User: The target is a PD-(D/E)XK nuclease domain-containing protein from Fastidiosibacteraceae.

Target sequence: MSRNNDTIPEDVTNHGKIDLTIIMRDKVVIIEFKLAKLGDAKSAIQQIKDKNYAEKYLSSNKPVYLIGMSFDPIERNVIDLVSECLDA

Starting binder sequence: ENIVIVELTGDAKSVLFRATKAALENANADKLIVRIPVKDKKGRMTTVDIVADGNEVTIRGLDSSDSDRDIITFRMIQASIYAVRKIFRQ

All structures and binding changes here are computed predictions, not experimental observations.

What does D70E/F88Y do to the binder?

Advisor: Predicted affinity decreases sharply. In the starting baseline, binder D70 forms a salt bridge with target R3, and F88 rests against target K27, V29 and Y65, both from helix 2. The variant has no reliable pose, so it is unclear whether the longer acid or the added hydroxyl is responsible.

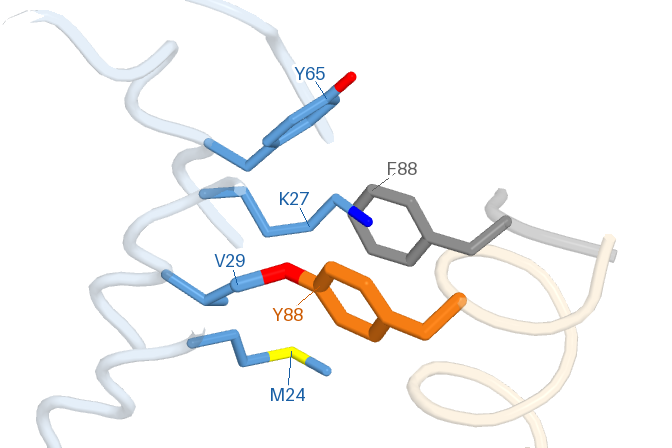
F88Y beside target M24, K27, V29 and Y65, with the old side chain gray, the new one orange and the target blue. The close-ups each come from a single predicted structure, whose polar contacts are dashed; some don't hold up in repeat predictions, and the text doesn't count them.

User: What about R69M/A79L, also in helix 2?

Advisor: Computed binding goes down steeply. Binder R69 originally touches target P9, and A79 meets target V78. The pair removes a charge and adds bulk, but without a credible docking arrangement their effects cannot be traced.

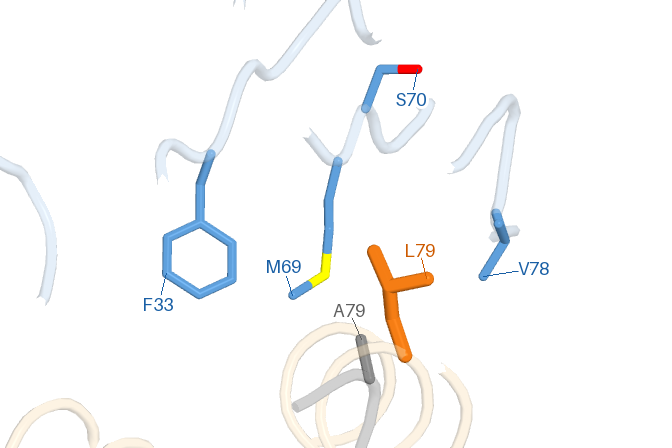
A79L with target F33, M69, S70 and V78.

User: How does L8Y/E25R fare?

Advisor: It ranks about level with the baseline, which stays. In strand 1, binder L8 only grazes target M1, and tyrosine finds no lasting contact. Position 25, in helix 1, brushes target M24 with either charge. Binder K13 and L16 lose target I8 at no evident net cost.

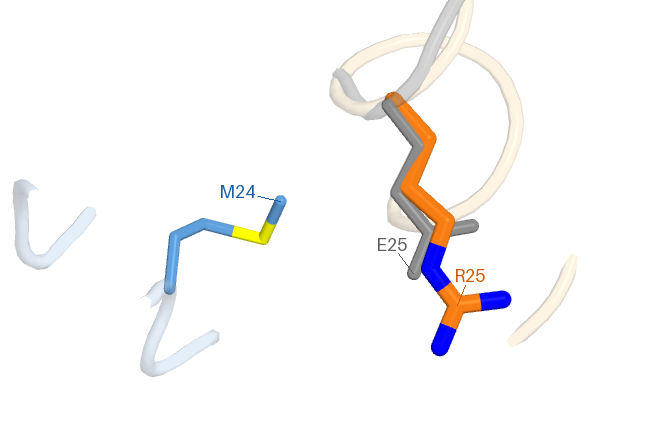
E25R next to target M24.

User: And A12K/I71D?

Advisor: This design ranks lower. Binder A12, in helix 1, sits against target D6 and I8, while I71, in helix 2, leans on target R76. Both new charges could in principle pair with those neighbors, yet the prediction settles on no dependable pose.

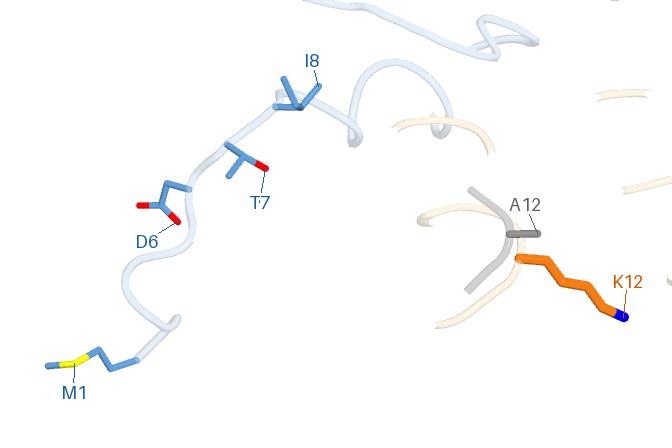
A12K near target M1, D6, T7 and I8.

User: What happens with D70T alone?

Advisor: It is predicted to diminish binding greatly, and the binder's placement becomes uncertain. Threonine cannot reproduce the aspartate's salt bridge to target R3. Since the design containing D70E also drops, this starting pose may need both the charge and the short reach of aspartate.

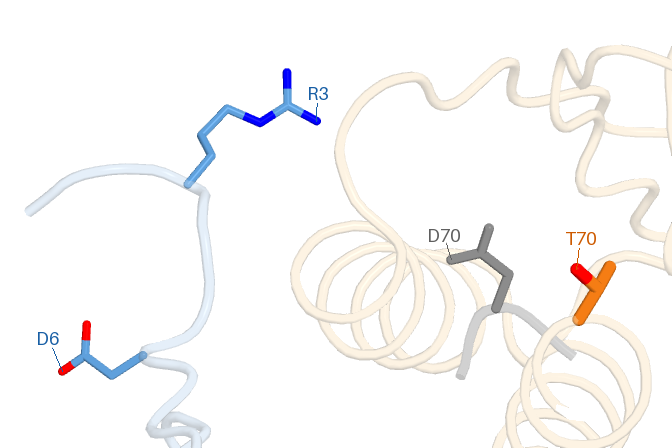
D70T with target R3 and D6.

User: What comes of L16H/F74S?

Advisor: The modelled interface deteriorates severely. Binder L16, in helix 1, nestles among target I8, L20 and F33, and F74, in helix 2, covers target M1. No trustworthy pose emerges, plausibly because polar side chains replace two hydrophobic ones.

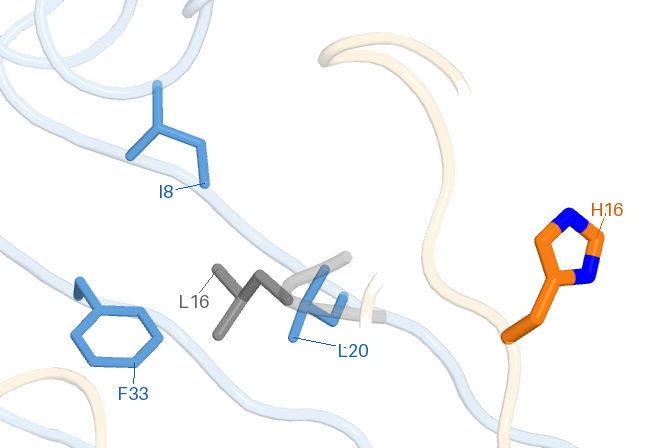
L16H laid onto the earlier design's pose, with target I8, L20 and F33.

User: How about D66H/F88D?

Advisor: Computed binding goes down a long way, with no clear pose. Binder D66, in a loop, gives up the charge that pairs with target R3, and an acid replaces the ring lying against target K27, V29 and Y65. Either loss could matter.

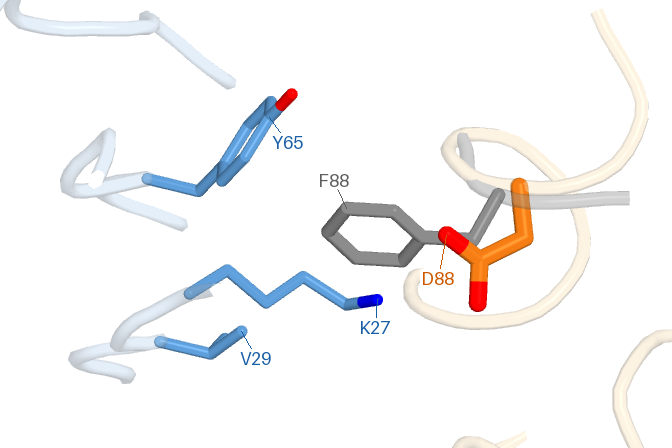
F88D superimposed on the earlier design's pose, with target K27, V29 and Y65.

User: What is the effect of L8F/I71V?

Advisor: Predicted affinity decreases. Binder F8 makes no lasting contact, while the smaller V71 still reaches target R76. The pose moves and binder L16 loses target I8, but the contacts do not reveal which substitution is responsible.

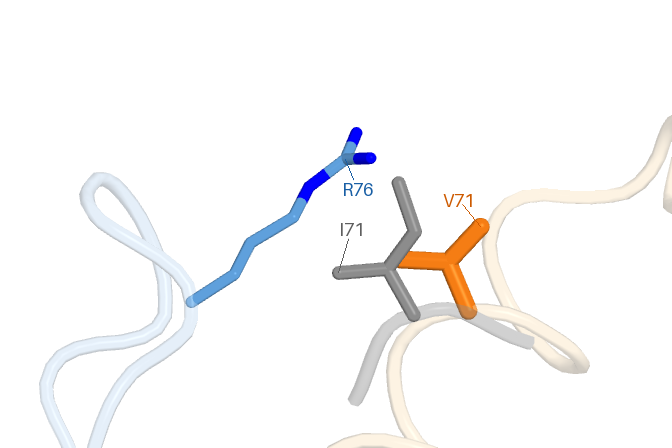
I71V against target R76.

User: And L16Y by itself?

Advisor: It ranks far lower, and no convincing pose remains. Leucine's niche among target I8, L20 and F33 probably suits a compact aliphatic side chain better than a ring bearing polar atoms, which would also fit the result with histidine.

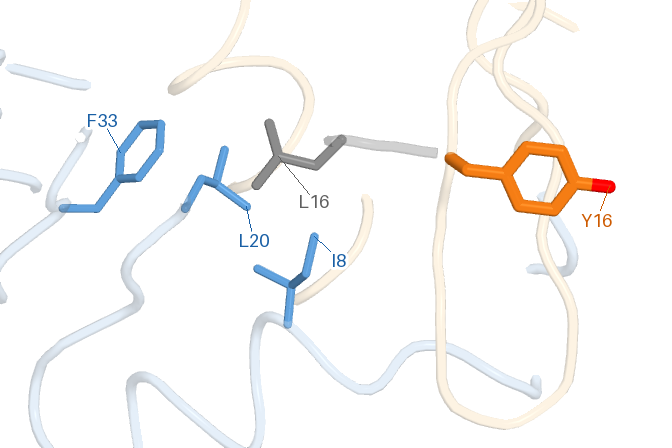
L16Y placed on the earlier design's pose, with target I8, L20 and F33.

User: What does D11W do in the binder's loop before helix 1?

Advisor: Predicted affinity decreases markedly. Binder D11 scarcely reaches target M1, and the variant cannot be placed reliably, so contacts do not explain the drop. Tryptophan may crowd the target's N-terminus or disturb the loop.

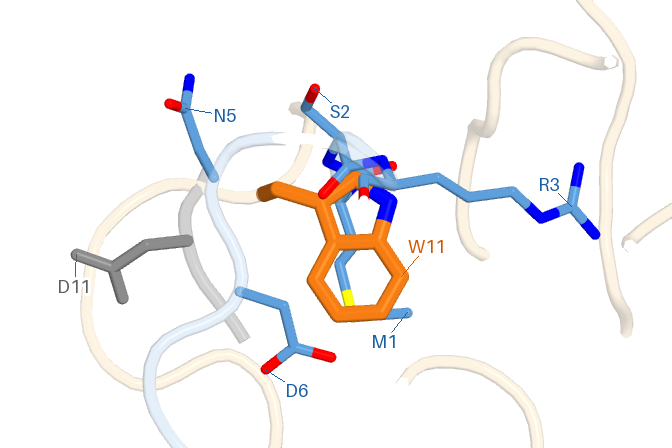
D11W overlaid on the earlier design's pose, with target M1, S2, R3, N5 and D6.

User: How does V38D, in strand 2, compare?

Advisor: The modelled interface improves, making this the new baseline. Valine lies against target R3, whereas aspartate holds no consistent contact here. Binder I72 gains target P9, and K13 loses target I8. Attraction toward R3 may help, though these contacts do not establish it.

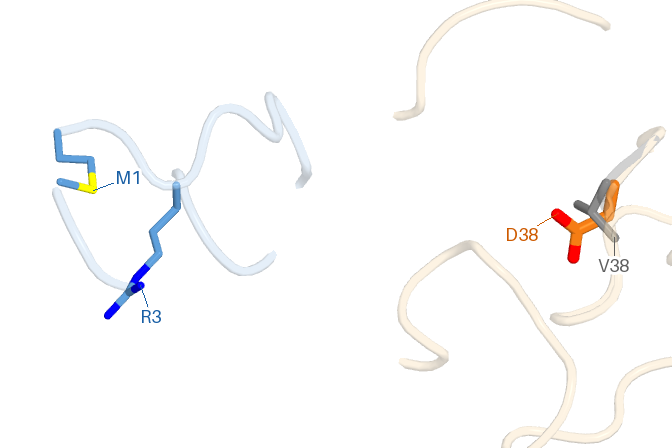
V38D near target M1 and R3.

User: What about adding A27P/A79W?

Advisor: The pair is predicted to boost binding, and both join the baseline. Binder loop position 27 stays clear of the target. W79 keeps alanine's contact with target V78, extends to L81 and hydrogen bonds to N77, as suits a broad ring with an NH donor. Binder A12 also engages target D6, and K13 regains target I8 and forms a salt bridge with target D11. Tryptophan is the likelier contributor, but proline's share is unknown.

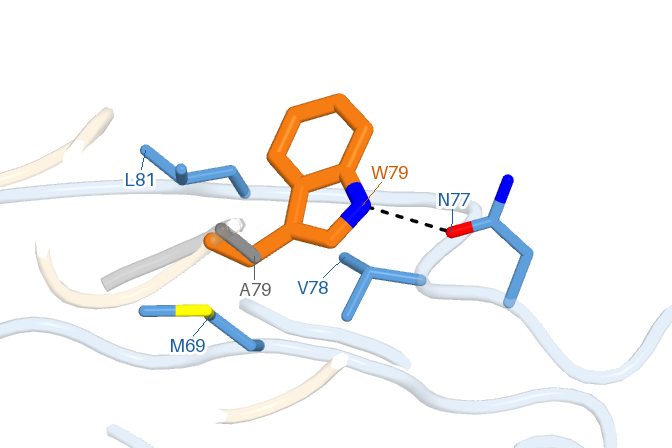
A79W with target M69, N77, V78 and L81.

User: What does K13Y/E25D do in helix 1?

Advisor: Computed binding goes down heavily, and the pose is unresolved. Binder K13 lies along target T7, I8 and I18 and pairs with target D11, while E25 merely skims target M24. Losing lysine's charge is a plausible cause, though aspartate could also weaken the helix.

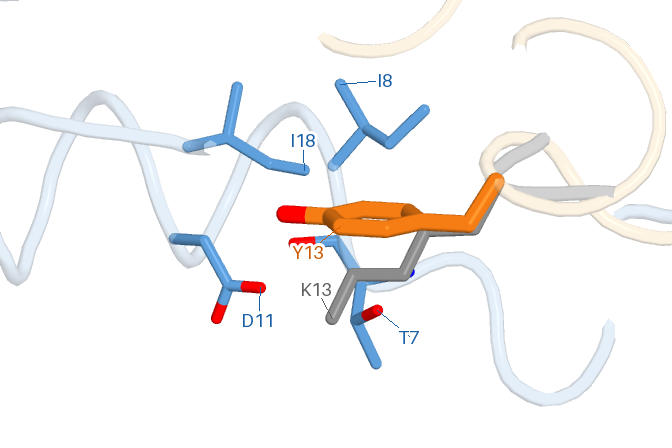
K13Y mapped onto the earlier design's pose, with target T7, I8, D11 and I18.

User: And M76L, in helix 2?

Advisor: This design ranks much lower. Methionine contacts target I18 and F33; leucine keeps F33 but trades I18 for I8 and F71. Elsewhere, binder A12 loses target D6, K13 its salt bridge, and T20 its contact with target L20. A flexible, unbranched chain seems to fit this hydrophobic patch better.

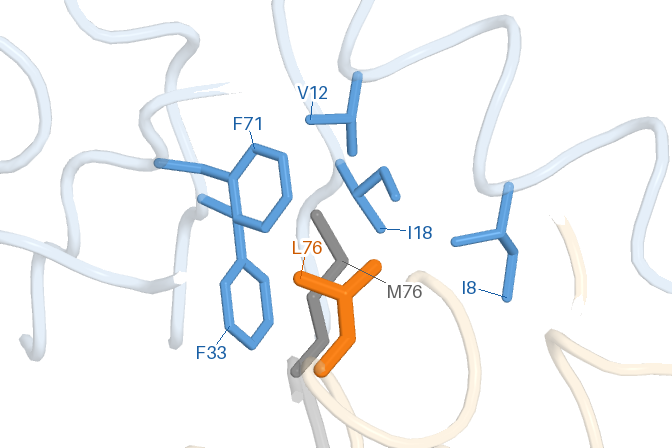
M76L among target I8, V12, I18, F33 and F71.

User: How does T73V/W79A turn out?

Advisor: The modelled interface deteriorates. Binder V73, in helix 2, adds target I8 and P9 to threonine's contact with M1, but A79 retains only target V78, losing L81 and the N77 hydrogen bond. Binder K13's salt bridge and T20's contact with target L20 also disappear. This supports a role for tryptophan without isolating it.

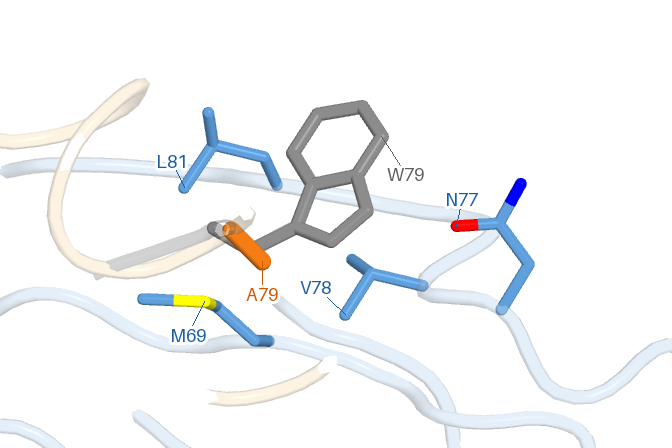
W79A with target M69, N77, V78 and L81.

User: What about D38V/D66L?

Advisor: Predicted affinity increases, and this becomes the baseline. Binder D38, which by now has a salt bridge to target R3, reverts to a valine with no stable contact. Position 66 is disengaged both before and after. The pose shifts: binder A12 and K13 release target D6, I8 and D11, K13 instead meets target L20 and hydrogen bonds to the D19 backbone, and binder L16 gains target F33. The benefit may come from this reseating onto the target's strands.

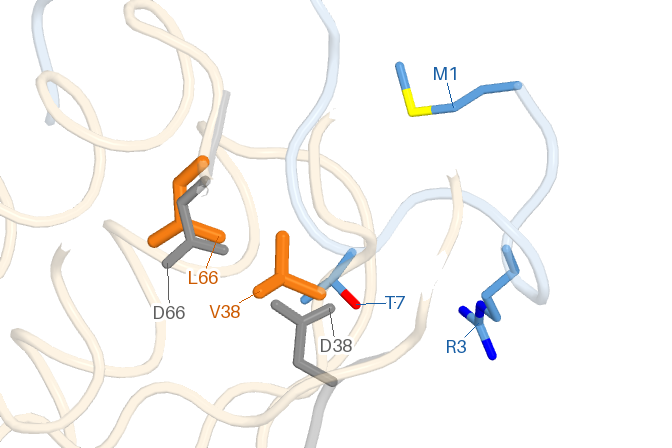
D38V/D66L with target M1, R3 and T7.

User: What does S64D/R69E do?

Advisor: Computed binding is essentially unchanged, so the baseline stands. Binder loop position 64 goes from no regular contact to a salt bridge with target R76, while position 69 loses a faint touch on target V12. An exposed charge pair may add little, or the substitutions may offset each other.

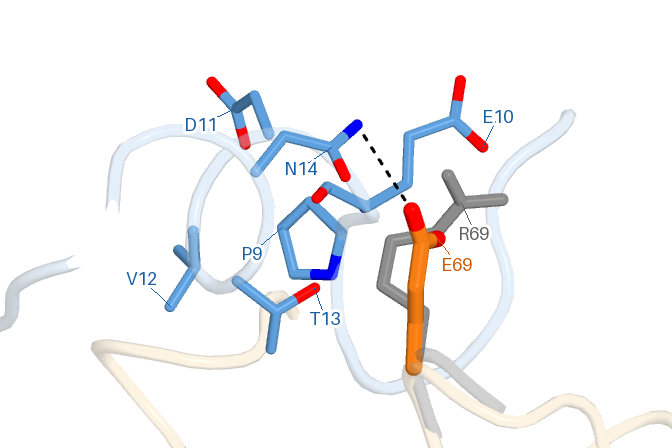
R69E near target P9, E10, D11, V12, T13 and N14.

User: And S80P?

Advisor: It is predicted to diminish binding substantially. Serine lightly touches target I31, F33 and M69, and proline sits more firmly on the latter two. Binder R69 and M76 gain target E10 and V12, respectively, but K13 loses target D19 and L20, and D68 no longer lies along target R76. Proline lacks a backbone NH and probably distorts helix 2.

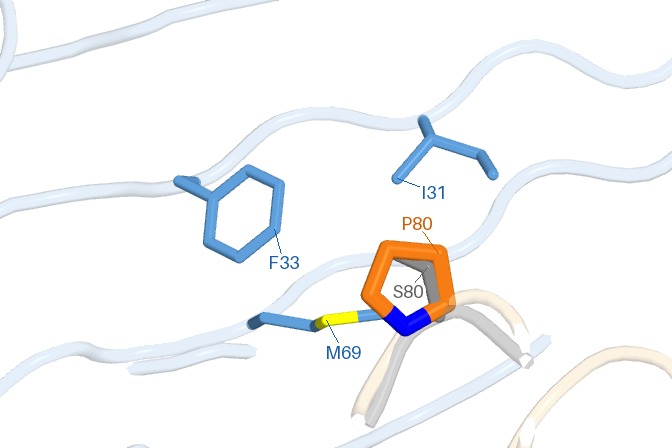
S80P with target I31, F33 and M69.

User: Which design is best overall?

Advisor: The one carrying A27P/D66L/A79W, with V38 restored. It ranks far higher than the start and has a confidently predicted interface.

Final binder sequence: ENIVIVELTGDAKSVLFRATKAALENPNADKLIVRIPVKDKKGRMTTVDIVADGNEVTIRGLDSSLSDRDIITFRMIQWSIYAVRKIFRQ

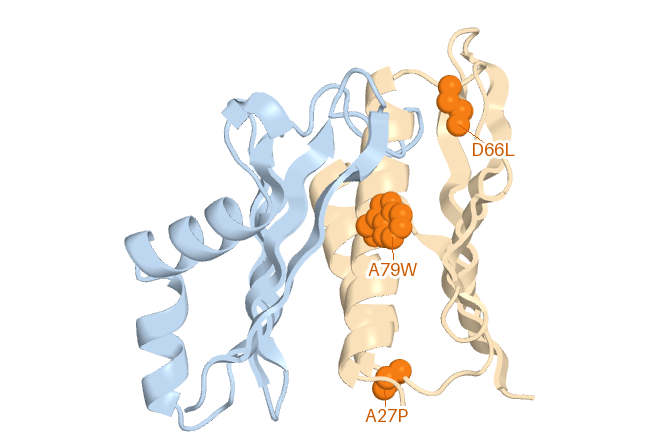
The final complex, with the target pale blue, the binder pale orange and side chains that differ from the start as orange spheres.

User: What does this target want from a binder?

Advisor: The predictions favor two helices covering its largely hydrophobic strands. On binder helix 1, L16, F17, T20, K21 and L24 cover target L20, I22, M24, V29 and F33, while K13 reaches the target D19 backbone. Position 16 prefers leucine to a polar ring.

On binder helix 2, the predictions favor flexible methionine at 76, against target I18, F33 and F71, and tryptophan at 79, spanning target M69, V78 and L81 with a hydrogen bond to N77. Binder D68 supplies an acid for target R76, flanked by nonpolar I71 and I72, and R75 lies against target N77. Nonpolar A83, I87 and F88 close the end around target V29, Y65, I67 and L81. Several of these positions are never varied alone, so their roles are inferred from contacts.

The predictions argue against proline at binder position 80, leucine at 76, tyrosine at 16, tryptophan at 11 and threonine at 70, although D70's early salt bridge to target R3 is absent from the final interface. They favor preserving the fit of both helices over simply adding contacts or charge pairs.